User: The target is (Di)nucleoside polyphosphate hydrolase, from Bacteria candidate phyla.
Target sequence: MTPKFCFTASVFLIHNDKVLLIKHKKLNMWLGPGGHIDENELPHLAAEREFFEETGLRVKVYSAYKKLSISSKDDRFFHPLPFAINEHWVCKENYERRLLAEKNKAEFAPETKWPKGCEKHLNFTYLAKLIGPLEINPAEGESQEITWFSLEDLKGKDKKGLMEDIFKELLKAFELAKSSHS
The binder is a 71-residue minibinder, and it serves as the first parent sequence.
Starting sequence: MTKEEYIKLRKEMLEGALEVIRNPNYTKEEKEEVREALLDVRADVKALYGSNDASEELKELFKKVFEEFAK

Computed backbone of the complex, before any changes:
Amino acid sequence: MTPKFCFTASVFLIHNDKVLLIKHKKLNMWLGPGGHIDENELPHLAAEREFFEETGLRVKVYSAYKKLSISSKDDRFFHPLPFAINEHWVCKENYERRLLAEKNKAEFAPETKWPKGCEKHLNFTYLAKLIGPLEINPAEGESQEITWFSLEDLKGKDKKGLMEDIFKELLKAFELAKSSHS
Amino acid sequence: MTKEEYIKLRKEMLEGALEVIRNPNYTKEEKEEVREALLDVRADVKALYGSNDASEELKELFKKVFEEFAK
């Protein structure tokens, strides 16, 4: 039995040479704002929605890589591209509990931090531009730890082992944001 | 997402852009970044609905926002 995926989307907003990160409550890590893609929701719209909910900032997701032409009268549409797609564990215990429940023909009981039974996330990582006021106001219940980091700040955290594999995506995000800035 | 929900989302984005344009506390560079993002929004609307006129309200908001940038 293979692990299950939830589909998620996240955003790195790079503004004035800093990236806006939130401290994720469940993972206790600095991450780009993001979350689950709702049923019938486009990934780039989920990214924009989650970013607003978590920061109060309105952003427009864009493609750092050249995409196919948008607009077709034959009902085919091409949407903004993520610059990365990653797969990562969020709760190995939920996977193990589900395997054990299947083996024992018992009811599945998810771990309390992940009550929906999340095991892995398949995340679409986007770049975005600010398209509204620069006034941070996270929705009630979201993380209140929201900070702008320079690349130098992030290098310091990475040397302490605090960034793990997200640092690779952050480096790429800063590189791509420079090259797409005309 | 329904067409109506999508139009509402884009109207809210355009209204946010107007707030930035009209606020003297934002730099020329910050306002130019917003203008560039608006071009991406317009391209997305055109891709989904074949024109910038997904609704008369959205069409008028685009016109208003770009006129403000021209000032």
The structures and binding effects discussed here are all computed; none has been measured. Take a design with three edits to the binder: Y6V and V20L in helix 1, and V34D in helix 2. Is it something I'd regret ordering, binding-wise?

Reply: Probably; binding is predicted to get worse, so the parent sequence stays. In the parent, Y6 packs on the target's L45, V20 on its G132 and P133, and V34 on its I131. With the edits, the model no longer places any of the three reliably. V34D puts a charge where a greasy side chain met isoleucine, which may contribute, but the edits came together and none can be blamed alone.

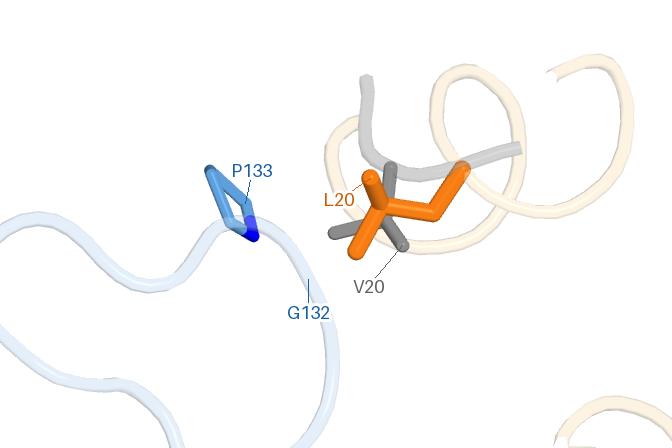
Close-up of V20L, with the old side chain in gray, the new one in orange and target residues G132 and P133 in blue. Throughout, dashed lines are the polar contacts of just the one model drawn; the text follows the consensus of the predictions, so the two can differ.

User: Next, Y26I in the loop between the helices, together with L38R in helix 2. Can you tell me whether this pair improves or worsens binding to the target?

Reply: It worsens it, and by a large predicted margin; the parent sequence is kept. The Y26 side chain hydrogen-bonds to the backbone of the target's L134, and L38 packs on target I131. Neither replacement has a dependable position in the model. Isoleucine has no polar group to replace tyrosine's hydrogen bond, a likely part of the loss, though L38R could matter as much.

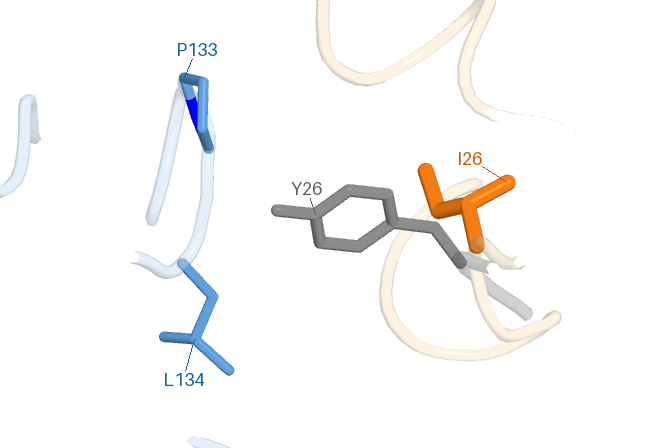
Close-up of Y26I, laid onto the earlier design's pose, near target residues P133 and L134.

User: Now a single edit in helix 1, L9H. How does that variant stack up against the parent sequence on binding?

Reply: Ahead of it, by prediction, so L9H is carried forward. L9 has no lasting contact with the target. H9 packs on the target's E48 and hydrogen-bonds to it. A polar histidine probably suits an acidic neighbor better than leucine does, and since this edit stands alone, the predicted gain belongs to it.

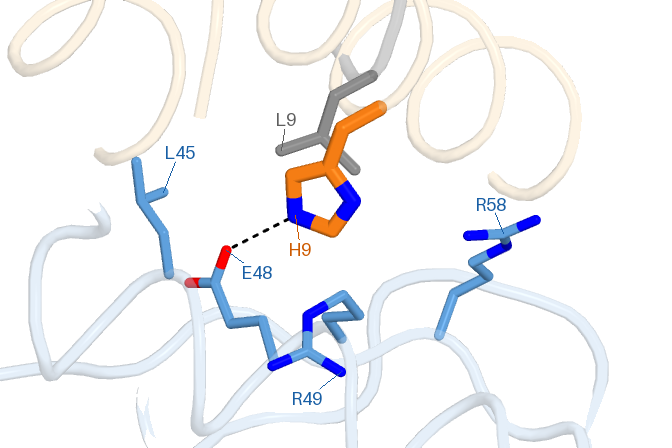
Close-up of L9H with target residues L45, E48, R49 and R58.

User: With H9 in the parent sequence, consider A47Y, near the end of helix 2. Would I regret ordering it?

Reply: Probably; the computed binding is worse, and A47 stays. The contacts don't say why: alanine only grazes the target's F77, and tyrosine does no more. The larger ring finds no extra hold on the target, but that alone doesn't account for a decline.

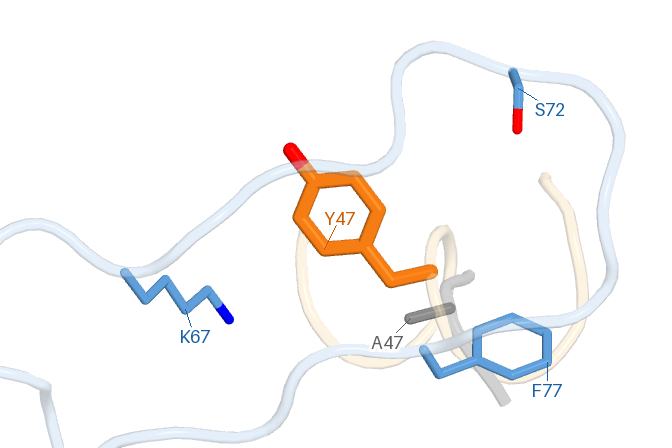
Close-up of A47Y with target residues K67, S72 and F77.

User: What about A47Y combined with A37M, which sits mid-helix 2? Does that design improve or worsen binding?

Reply: It worsens it, with a large predicted drop, so neither edit is kept. In the parent sequence, A37 packs on the target's K129 and I131, while A47 makes only slight contact with F77. The model can't settle either new side chain. A47Y was already unfavorable alone and may be part of the problem, but this pair can't show what A37M does by itself.

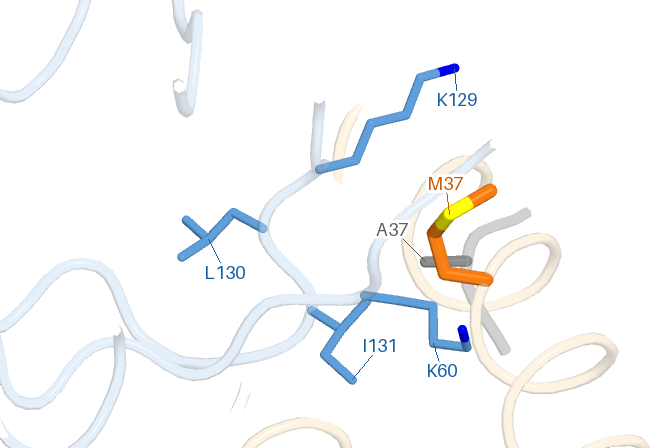
Close-up of A37M, made alongside A47Y, with target residues K60, K129, L130 and I131.

User: Then A37M again, this time with Y6F and E12H in helix 1. How does this design compare with the parent sequence?

Reply: It is predicted to bind better, and all three edits are carried forward. F6 keeps its packing on target L45. E12 had a salt bridge with the target's R58; H12 instead packs on target F52, and its backbone hydrogen-bonds to R58. M37 still meets K129 and I131 and now reaches K60 too.

Elsewhere, the binder's E33 gains a salt bridge with K129 and D44 a hydrogen bond to H44, while M1 loses a backbone bond to N40 and H9 its bond to E48. The longer methionine offers more surface for packing, a plausible help, but the gain belongs to the trio.

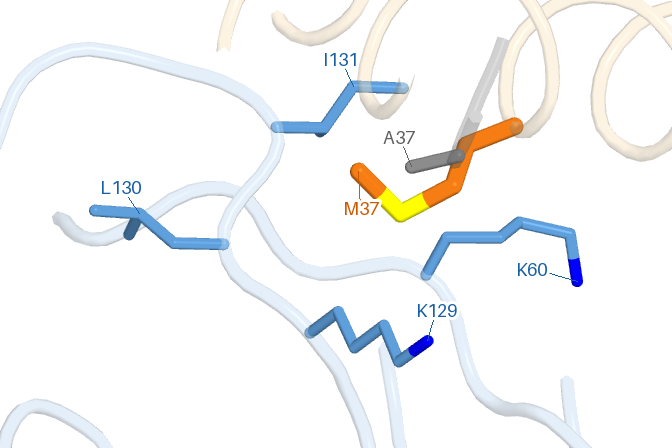
Close-up of A37M, made with Y6F and E12H, with target residues K60, K129, L130 and I131.

User: Starting from that new parent sequence, take H12E, which restores the original residue, plus V41E in helix 2. Is this one to regret?

Reply: Yes, most likely; predicted binding falls sharply and the parent sequence stands. H12 packs on the target's F52 and V41 on its K60, and neither glutamate gets a trustworthy placement. Charge alone doesn't explain it, since glutamate could in principle pair with target R58 or K60. Lost packing is a reasonable suspect, but the two edits aren't separated.

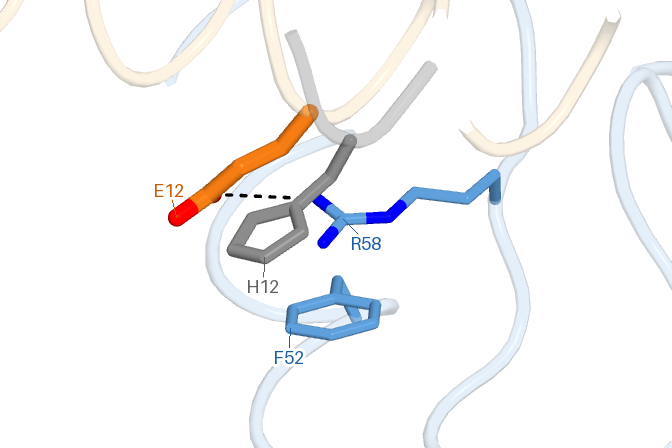
Close-up of H12E with target residues F52 and R58.

User: Now A47Y by itself, on this newer parent sequence. Better or worse binding?

Reply: Worse, and by a wide computed margin, so A47 remains. Here A47 packs on the target's F77, whereas Y47 holds no stable contact. The binder's L48 also loses its packing on target L42, though E33 now packs on K129. Tyrosine is probably too bulky for this spot, which also fits the earlier declines involving this edit.

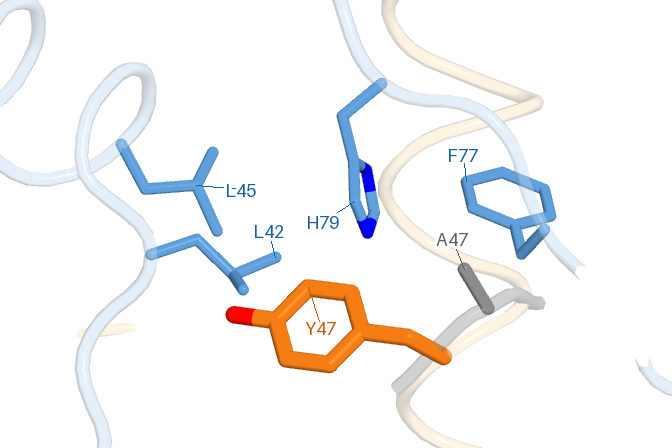
Close-up of A47Y with target residues L42, L45, F77 and H79.

User: How about H12M in helix 1 with M37W and L48I in helix 2? Where does that variant land relative to the parent sequence?

Reply: Far behind it, according to the predictions, and nothing is carried forward. H12 packs on target F52, M37 on K60, K129 and I131, and L48 on L42 and L45. None of the replacements is confidently positioned. Tryptophan is much bulkier than methionine and may not fit, but H12M and L48I could also be responsible.

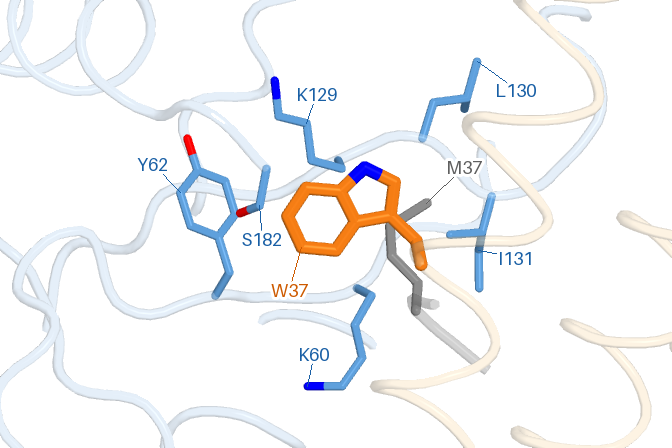
Close-up of M37W with target residues K60, Y62, K129, L130, I131 and S182.

User: Consider E19D in helix 1 with D44I and L48E in helix 2. Would ordering this design be a mistake for binding?

Reply: Probably; a large loss is predicted, and the parent sequence is unchanged. E19 packs on the target's P133, and L48 on its L42 and L45. D44 does several jobs: it hydrogen-bonds to H44, packs on H44 and L45, and forms a salt bridge with K60, despite sitting near the like-charged E48. Isoleucine can't replace that salt bridge, a likely cost, but with all three new side chains poorly resolved the blame can't be divided.

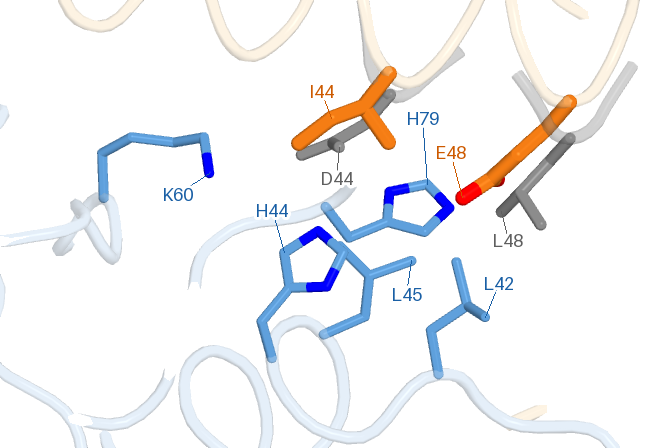
Close-up of D44I and L48E, laid onto the earlier design's pose, near target residues L42, H44, L45, K60 and H79.

User: And a subtler pair in helix 2, D40E with D44N? Does it improve or worsen binding?

Reply: It worsens it, again by a large predicted amount, so both aspartates stay. D40 packs on target K60, and D44 forms the salt bridge with that same lysine. The modelled position of neither new residue can be relied on. Asparagine is close to aspartate in size but carries no charge, so losing the salt bridge may matter; D40E's share is unknown.

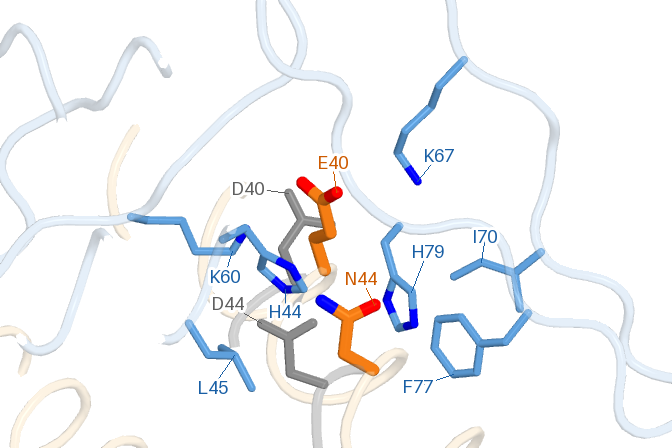
Close-up of D44N and D40E with target residues H44, L45, K60, K67, I70, F77 and H79.

User: Let's isolate E19D, in helix 1. How does it stack up against the parent sequence?

Reply: Behind it, in predicted binding, so E19 is kept. Both E19 and D19 pack on the target's P133, so the listed contact survives. Aspartate is one carbon shorter, and may simply cover the proline less well. Because this edit is alone, the decline is its own.

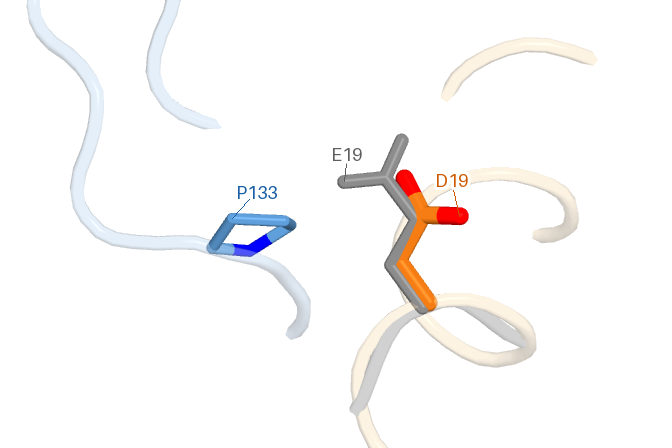
Close-up of E19D with target residue P133.

User: Another single edit in helix 1: M13F. Is that one I'd regret?

Reply: Very likely; it is predicted to bind far worse, and M13 stays. M13 packs on the target's K60 and I131, but the model has no firm location for F13. Phenylalanine is also greasy, so hydrophobicity isn't the obvious problem; its rigid ring may fit less easily than methionine's flexible chain.

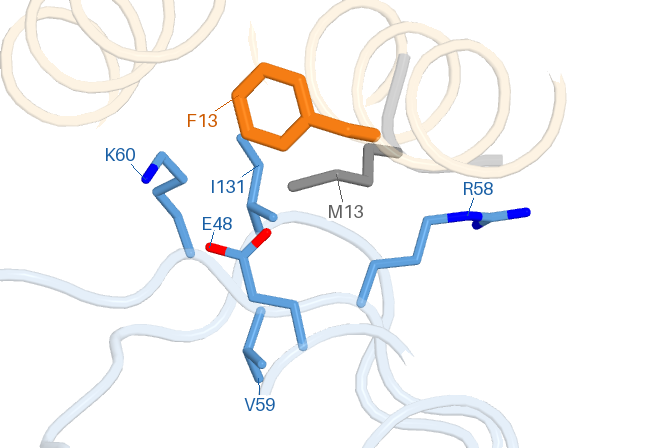
Close-up of M13F with target residues E48, R58, V59, K60 and I131.

User: Now R10Q in helix 1 with A54P, in a loop after helix 2. Does this pair improve binding or worsen it?

Reply: It improves it, by prediction, and both edits join the parent sequence. R10 had a salt bridge with target E48, while Q10 has no steady target contact. Neither A54 nor P54 touches the target reliably. Elsewhere, H9 regains its hydrogen bond to E48, M1 gains a backbone bond with E39, and M13 packs on V59, though L38 loses I131. Removing arginine may leave E48 freer for H9, but the pair shares the credit.

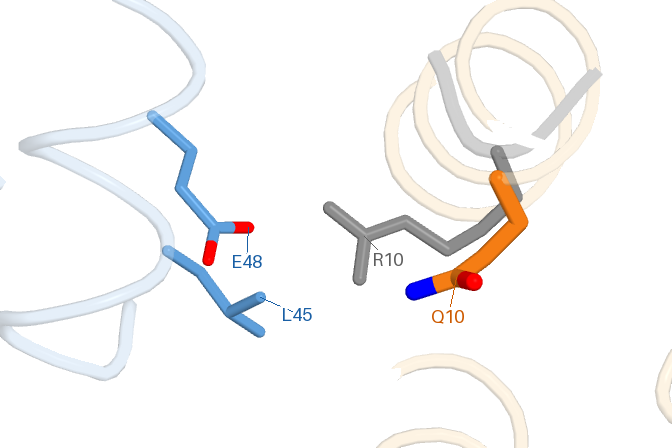
Close-up of R10Q with target residues L45 and E48.

User: From there, take H9L, which brings back the original leucine, with A17D in helix 1 and Y26F in the loop. How does that variant compare?

Reply: Well behind, by the predictions, so all three edits are dropped. H9 packs on and hydrogen-bonds to target E48, A17 shares a backbone-to-backbone hydrogen bond with I131, and Y26 only lightly meets G132, P133 and L134. The new side chains have no reliable placement. Leucine can't make the polar bond to E48, one probable cost among three changes.

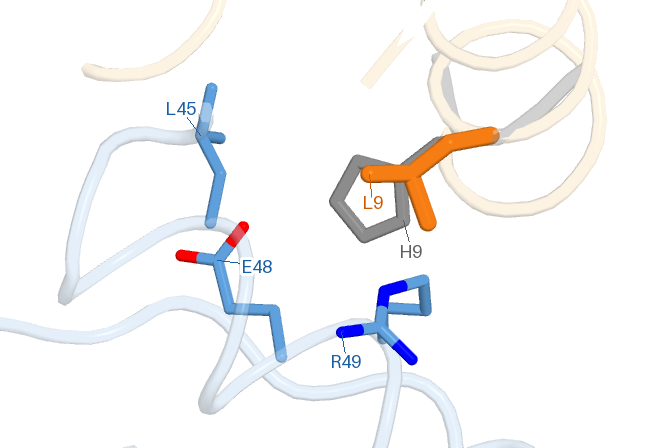
Close-up of H9L, laid onto the earlier design's pose, near target residues L45, E48 and R49.

User: What of M1L at the start of the chain, A17P in helix 1 and A47L in helix 2? Would I regret that design?

Reply: Probably; predicted binding drops heavily, and the parent sequence holds. M1 bonds through its backbone to target E39 and N40 and packs on E41, L45 and R49. A17 has its backbone bond with I131, and A47 packs on F77. None of these contacts can be confirmed with the edits in place. Proline tends to disrupt helices, so A17P is a natural suspect, not a proven one.

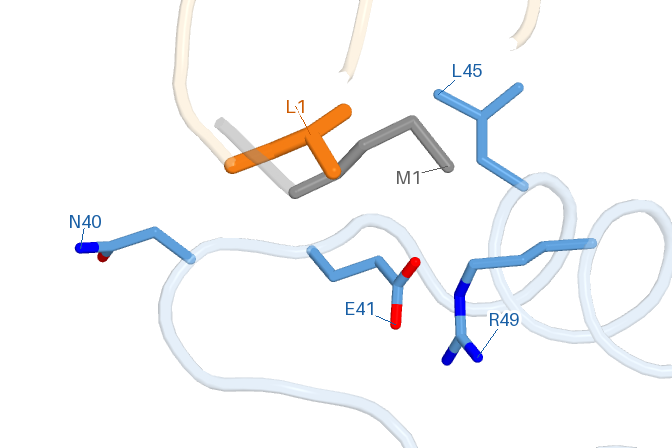
Close-up of M1L, laid onto the earlier design's pose, near target residues N40, E41, L45 and R49.

User: And A43V in helix 2, alone? Better or worse?

Reply: Worse, as computed, so A43 stays. Neither alanine nor valine has a steady target contact, and the binder's K46 even gains packing on F77. The contacts leave this decline unexplained.

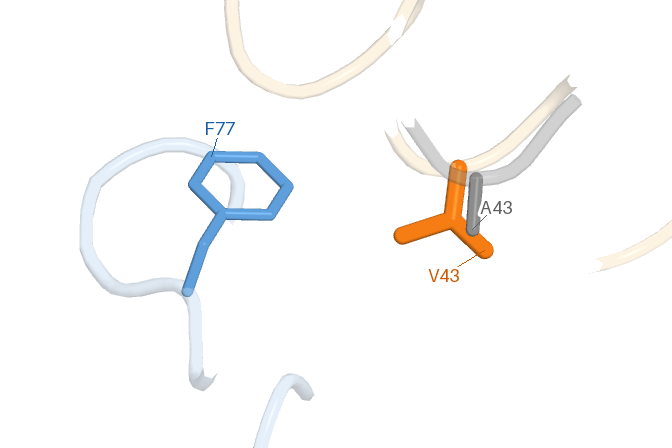
Close-up of A43V with target residue F77.

User: So which sequence comes out best overall, and what separates it from the start?

Reply: The parent sequence after R10Q and A54P remains the best. It carries Y6F, L9H, R10Q, E12H, A37M and A54P, and is predicted to bind far better than the starting sequence.
Final sequence: MTKEEFIKHQKHMLEGALEVIRNPNYTKEEKEEVREMLLDVRADVKALYGSNDPSEELKELFKKVFEEFAK

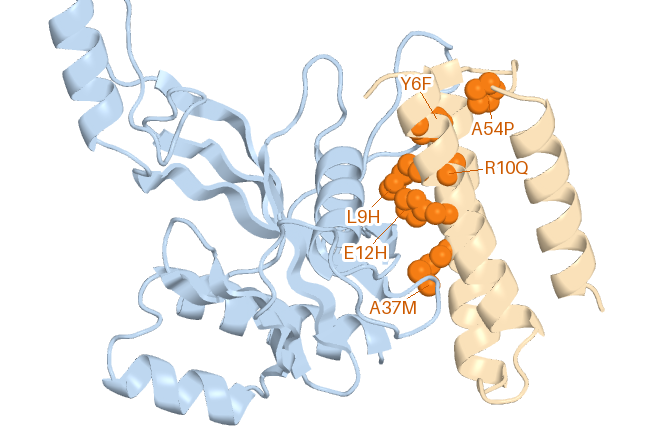
The whole final complex, with the target in pale blue, the binder in pale orange and the side chains changed from the start as orange spheres.

User: What, then, does this target want from a binder?

Reply: The predictions favor two helices with different tasks. On helix 1, position 9 wants a polar side chain for target E48; L9H is the clearest single gain. Position 6 favors an aromatic ring against L45, and position 12 does well with histidine beside F52 and R58, though both edits arrived in a group. Position 13 favors flexible methionine over phenylalanine against K60 and I131, and position 19 favors glutamate's full length over aspartate at P133. A17 is best left small, given its backbone bond to I131, although its replacements were never tested alone.

On helix 2, methionine at 37 covers K60, K129 and I131, and E33 adds a salt bridge with K129. D40, V41 and D44 gather around K60, where D44's negative charge looks valuable. L48 offers a greasy contact for L42. The evidence at 37, 40, 41, 44 and 48 comes from combined edits, so it is suggestive only.

What to avoid is clearer at two alanines: tyrosine at 47 is unfavorable each time it is tried alone, and even valine at 43 costs binding. More generally, extra bulk isn't automatically extra grip, and a lost salt bridge, like R10's, isn't automatically a loss when other contacts can form.